The target is a bacterial anti-sigma factor antagonist.

Target sequence: MAFNIESEIINNAAKLTLIGELDGGTAPLFKEKIEEVAQAEISKLVLMMDQLEYMSSAGLRILVFAKQKMGSGVEIFLVGTQEMVNDTIEQTGLHHSFHLVESYDFHS

Starting nanobody, numbered sequentially along the chain: QVQLQESGGGLVQAGGSLRLSCAASGSLRDDDLAGWYRQAPGKQREFVAISVDGITLYAGSVKGRFTISRDNAKNTVYLQMNSLEPEDTAVYYCNVISDSGSYWGQGTQVTVSA

All structures and outcomes below are computational predictions, and none has been checked by experiment.

## Mutant 1: L33T and L57N

This pair was strongly disfavored by the calculation. In the starting nanobody, Leu33 in CDR1 rested against the target's Leu60 and Arg61, and Leu57 in CDR2 against its Lys67. With smaller, polar residues at both positions, no reliable binding mode emerged, possibly because too much nonpolar surface had been removed.

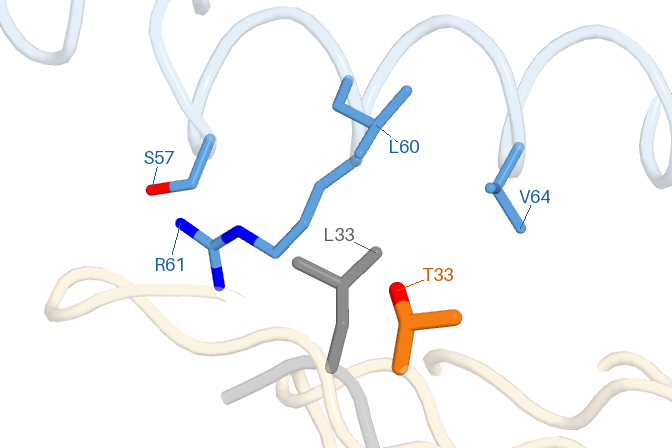
L33T beside target Ser57, Leu60, Arg61 and Val64, with the old side chain in gray, the new one in orange and target residues in blue. Dashes in these pictures mark polar contacts in a single prediction; the discussion ignores those that don't recur across predictions.

## Mutant 2: L33S and I55T

Combining L33S with I55T was predicted to destabilize the complex severely. Ile55 in CDR2 had covered target Val64, Phe65 and Gln68. Shrinking it along with Leu33 left the nanobody's placement uncertain, and the two effects could not be separated.

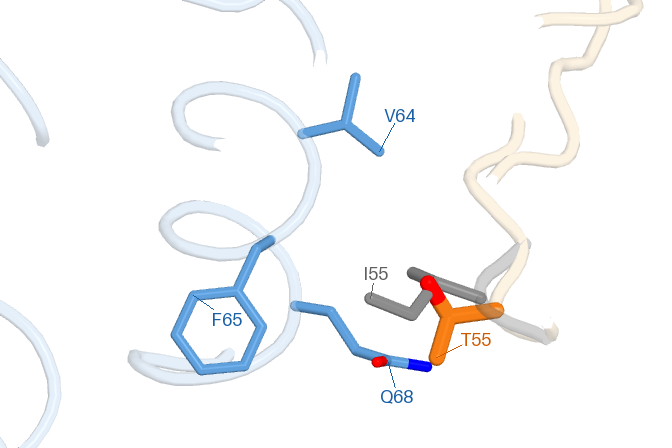
I55T near target Val64, Phe65 and Gln68, with the mutant superposed on the earlier design's pose.

## Mutant 3: D31E and I55N

The calculation favored D31E with I55N, and this became the best design so far. Glu31 in CDR1 stayed against target Arg61, though without aspartate's backbone hydrogen bond. Asn55 gave up target Val64, kept Phe65 and hydrogen-bonded to Gln68, a natural partner for an amide. The binder's Thr56 also gained a backbone hydrogen bond to Gln68, and its framework Phe47 reached target Leu94. A better-seated CDR2 may explain the gain, although Glu31 could have contributed.

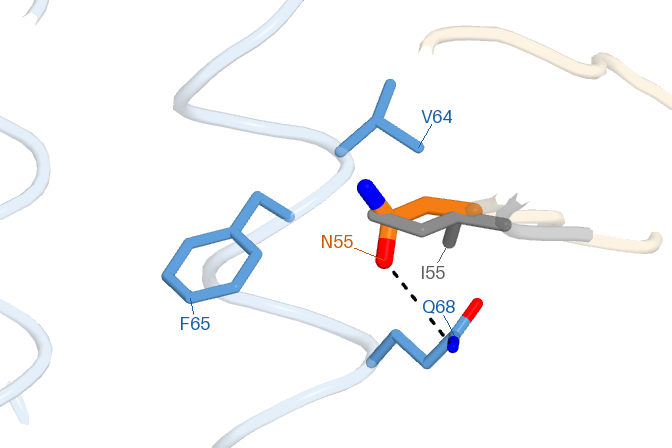
I55N with target Val64, Phe65 and Gln68.

## Mutant 4: N55Q and L57Q

Glutamines at both positions were heavily disfavored. Asn55 had bonded to target Gln68 and Leu57 had leaned on target Lys67, but the mutant could not be positioned reliably. The longer amide at 55 may have fitted poorly, though either mutation could have been responsible.

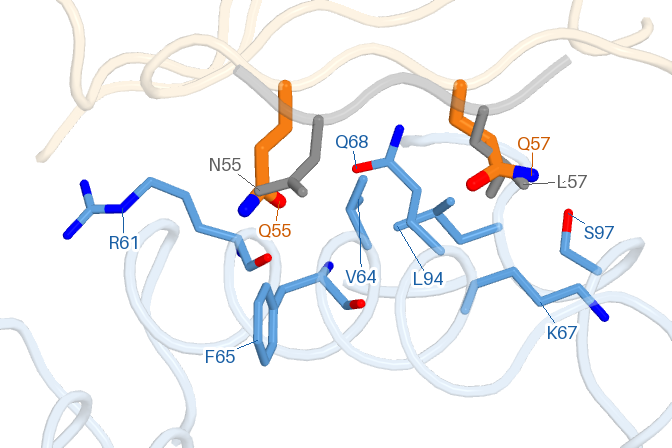
N55Q and L57Q among target Arg61, Val64, Phe65, Lys67, Gln68, Leu94 and Ser97.

## Mutant 5: I97Y and S102Q

These CDR3 mutations were predicted to stabilize the complex, and both were carried forward. Ile97 had reached only target Thr92, whereas the tyrosine ring extended to Ser57 and Leu60 as well. Gln102 just grazed target Gln91, where serine had by then no consistent contact, and the binder's Leu57 picked up target Ser97. The broader aromatic surface seemed the likelier source of the gain.

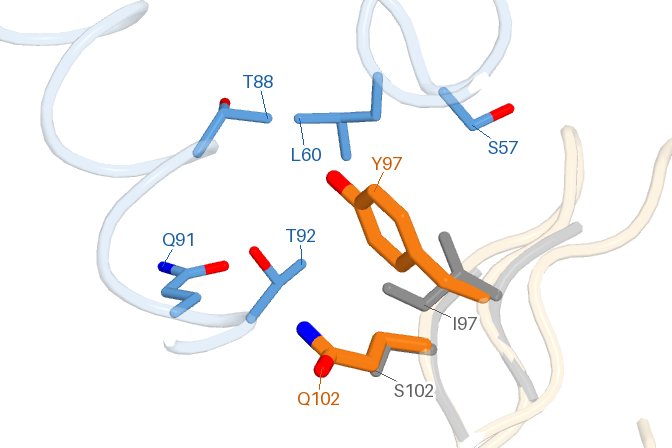
I97Y and S102Q with target Ser57, Leu60, Thr88, Gln91 and Thr92.

## Mutant 6: N55I

Restoring isoleucine alone was disfavored. Like asparagine, it lay against target Phe65 and Gln68, but the backbone hydrogen bond from the binder's Thr56 to Gln68 disappeared. The binder's Phe47 and Asp53 also lost their contacts with target Leu94 and Arg61, respectively. This suggested that Asn55 helped position the surrounding residues.

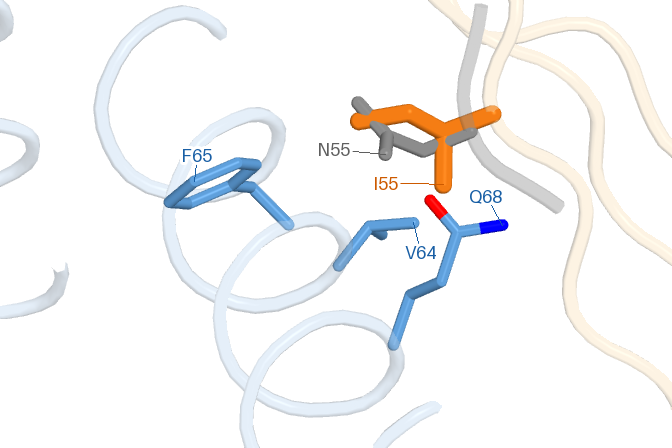
N55I beside target Val64, Phe65 and Gln68.

## Mutant 7: L57H and Y97W

L57H with Y97W left the predicted stability about the same and was not adopted. His57 kept target Lys67 and hydrogen-bonded to target Ser97, but lost leucine's contact with Leu94. Trp97 retained tyrosine's partners and added target Thr88 and Gln91, while the binder's Gln102 bonded to Gln91. The extra contacts brought no net benefit.

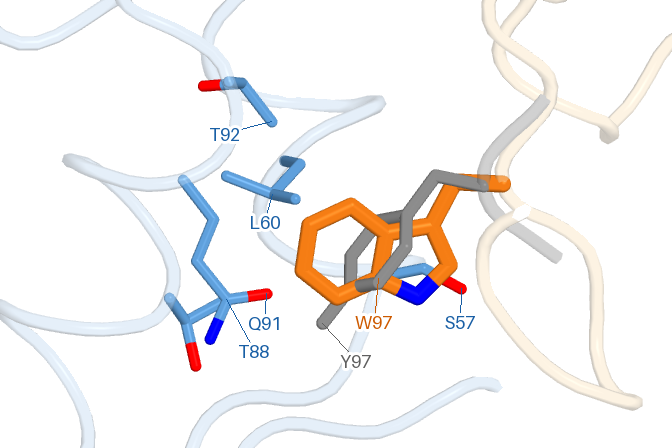
Y97W with target Ser57, Leu60, Thr88, Gln91 and Thr92.

## Mutant 8: G54L and N55I

The calculation strongly disfavored this CDR2 pair. Gly54 had brushed target Gln68, while leucine found no lasting partner. Ile55 covered target Val64, Phe65 and Gln68, but the binder's Phe47 left target Gly93 and Leu94, and its Asp53 left Arg61. The penalty exceeded that of N55I alone, perhaps because the loop needed glycine's backbone freedom.

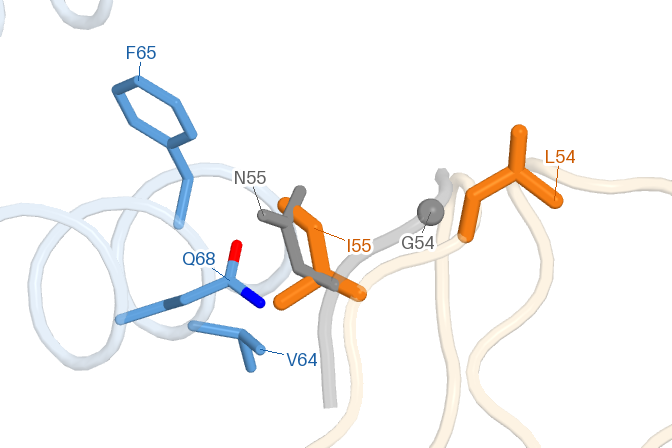
G54L and N55I near target Val64, Phe65 and Gln68.

## Mutant 9: L33P and S98R

A large destabilization was predicted for L33P with S98R. Pro33 kept leucine's contact with target Ser57 but lost Leu60, and Arg98 in CDR3 lost serine's light touch on Ser57. The binder's Leu57 also traded target Ser97 for Val64. Proline may have covered Leu60 poorly or distorted CDR1, though the arginine's share was unknown.

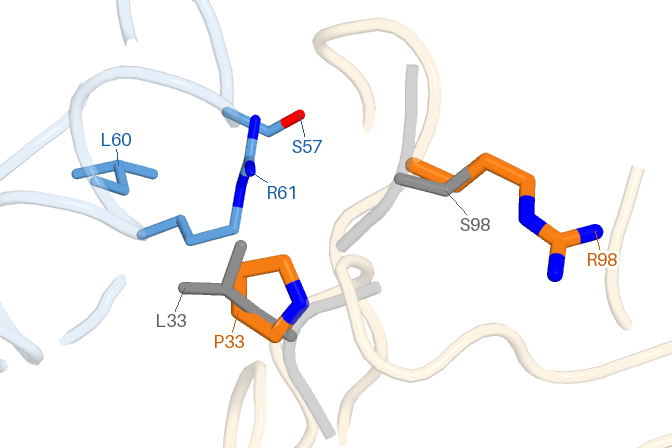
L33P and S98R with target Ser57, Leu60 and Arg61.

## Mutant 10: L57E

L57E was favored and entered the best design so far. Glutamate preserved leucine's contacts with target Lys67, Leu94 and Ser97 and added a hydrogen bond to Ser97. Its negative charge plausibly suited the nearby lysine, although no salt bridge was seen. Elsewhere, the binder's Asn55 gained target Val64, while its Asp53 lost a salt bridge to Arg61.

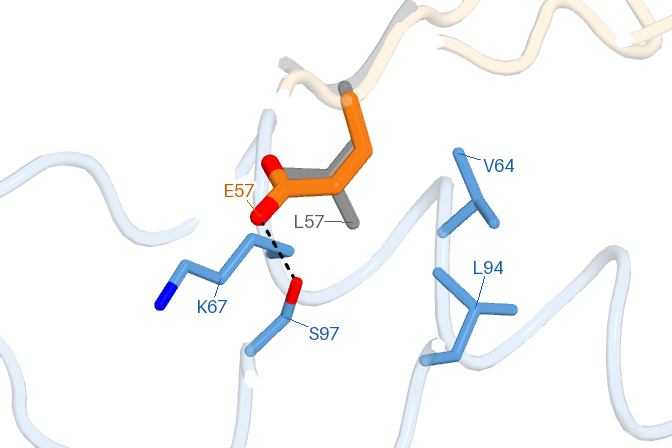
L57E with target Val64, Lys67, Leu94 and Ser97.

## Mutant 11: L33T and D53G

Together, these mutations were predicted to destabilize the complex greatly. Leu33 had lain against target Ser57 and Leu60, and Asp53 in CDR2 against target Arg61. Without them, no dependable arrangement was found, as with the earlier mutants carrying a small polar residue at 33.

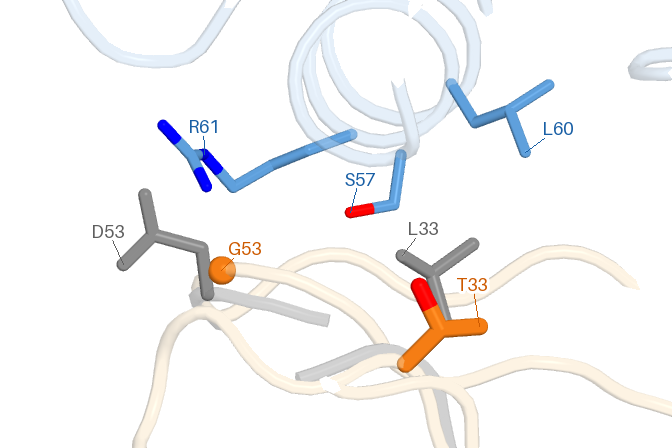
L33T and D53G near target Ser57, Leu60 and Arg61, overlaid on the earlier design's pose.

## Mutant 12: S98N and Q102S

S98N with Q102S was favored, and both were kept, returning position 102 to its original serine. Before and after, binder position 98 only skimmed target Ser57, and position 102 target Gln91. The binder's Ile50 lost target Val64, and its Tyr97 lost target Ser57. The contacts did not explain the improvement.

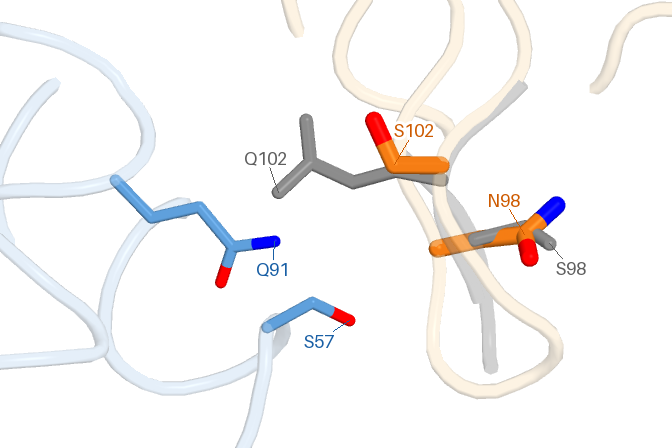
S98N and Q102S beside target Ser57 and Gln91.

## Mutant 13: L33V and S102Q

This combination was strongly disfavored. Val33 only just reached target Ser57 and Leu60, where leucine had sat firmly. Gln102 made glancing contacts with target Gln91 and Thr92, and the binder's Tyr97 gained target Ser57 and Thr88. Since Gln102 had been tolerated earlier, the shorter side chain at 33 was the more probable cause.

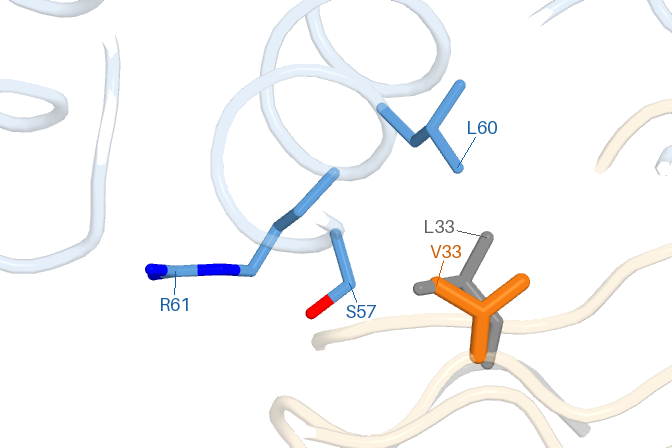
L33V with target Ser57, Leu60 and Arg61.

## Mutant 14: N55R

Arginine at 55 was predicted to destabilize the complex sharply. It stayed against target Phe65 and Gln68 but lost Val64 and the hydrogen bond to Gln68, and it brought a positive charge close to target Lys31. The binder's Glu57 also came away from target Leu94 and Ser97. Repulsion and added bulk probably unsettled CDR2.

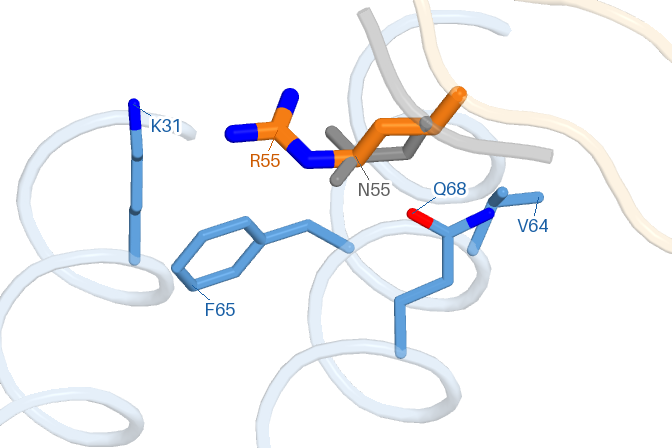
N55R with target Lys31, Val64, Phe65 and Gln68.

## Mutant 15: G54R and Y97N

The calculation heavily disfavored G54R with Y97N. Arg54 lost glycine's faint contact with target Gln68. Asn97 scarcely reached target Thr92 and left Leu60, both of which tyrosine had covered. The binder's Asn55 also lost target Val64 and its bond to Gln68, and Glu57 lost target Leu94. Both loops appeared to suffer, despite new contacts from the binder's Leu33 and Ile50.

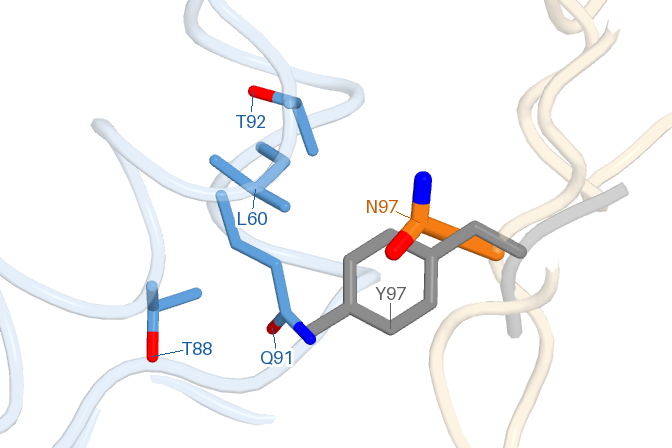
Y97N with target Leu60, Thr88, Gln91 and Thr92.

## Mutant 16: E31D and D99E

Exchanging these acidic residues made little predicted difference, and neither change was retained. Asp31 met target Arg61 as glutamate had. In CDR3, Asp99 had hydrogen-bonded to the side chain and backbone of target Ser57, and Glu99 bonded to both Ser57 and Ser56. Either length seemed acceptable at these sites.

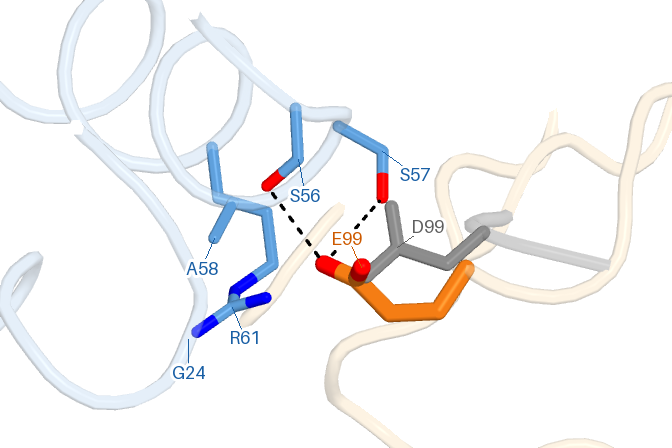
D99E among target Gly24, Ser56, Ser57, Ala58 and Arg61.

## Mutant 17: E57L and Y97L

Leucines at both positions were predicted to destabilize the complex substantially. Leu57 kept only target Lys67, giving up Leu94 and the hydrogen bond to target Ser97. Leu97 made marginal contact with target Leu60 and Thr92, suggesting that it could not fill the ring's place. The binder's Phe47 also lost target Gly93.

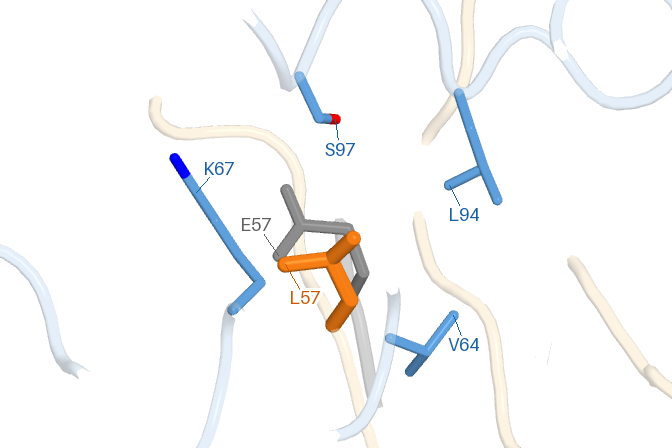
E57L with target Val64, Lys67, Leu94 and Ser97.

## The best design and the target's preferences

Mutant 12 was the best overall, carrying D31E, I55N, L57E, I97Y and S98N. The calculation favored it strongly over the starting nanobody and modelled its interface with confidence.

Final sequence: QVQLQESGGGLVQAGGSLRLSCAASGSLRDEDLAGWYRQAPGKQREFVAISVDGNTEYAGSVKGRFTISRDNAKNTVYLQMNSLEPEDTAVYYCNVYNDSGSYWGQGTQVTVSA

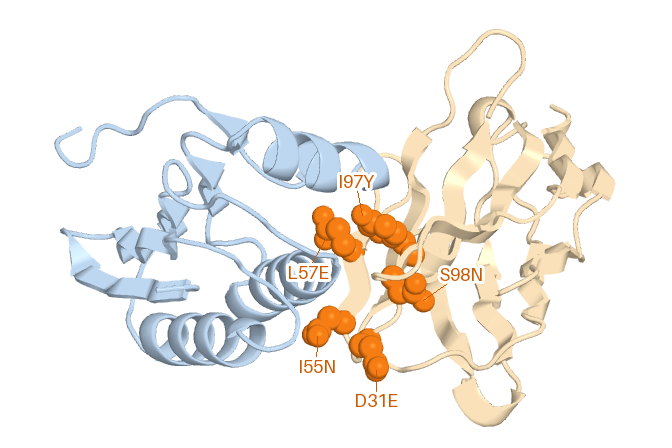
The whole final complex, with the target in pale blue, the binder in pale orange and side chains that differ from the start as orange spheres.

Around target Leu60, the predictions favored leucine at binder position 33 and a large aromatic at 97 that also reached Thr92. In CDR2, they favored the compact amide of Asn55 against target Val64, Phe65 and Gln68, and Glu57 beside target Lys67 and Leu94, bonded to Ser97. Either acidic residue served at binder position 31, against target Arg61, and at 99, bonded to target Ser57. The binder's Tyr37, Phe47, Val52 and Thr56 were never varied, but supported the modelled interface at target Thr92, Gly93, Val64 and Gln68, respectively.

The predictions argued most directly against isoleucine or arginine at binder position 55, where arginine approached target Lys31. Every mutant that replaced Leu33 or Gly54, or swapped Tyr97 for a smaller residue, was also strongly disfavored, although each carried a second mutation.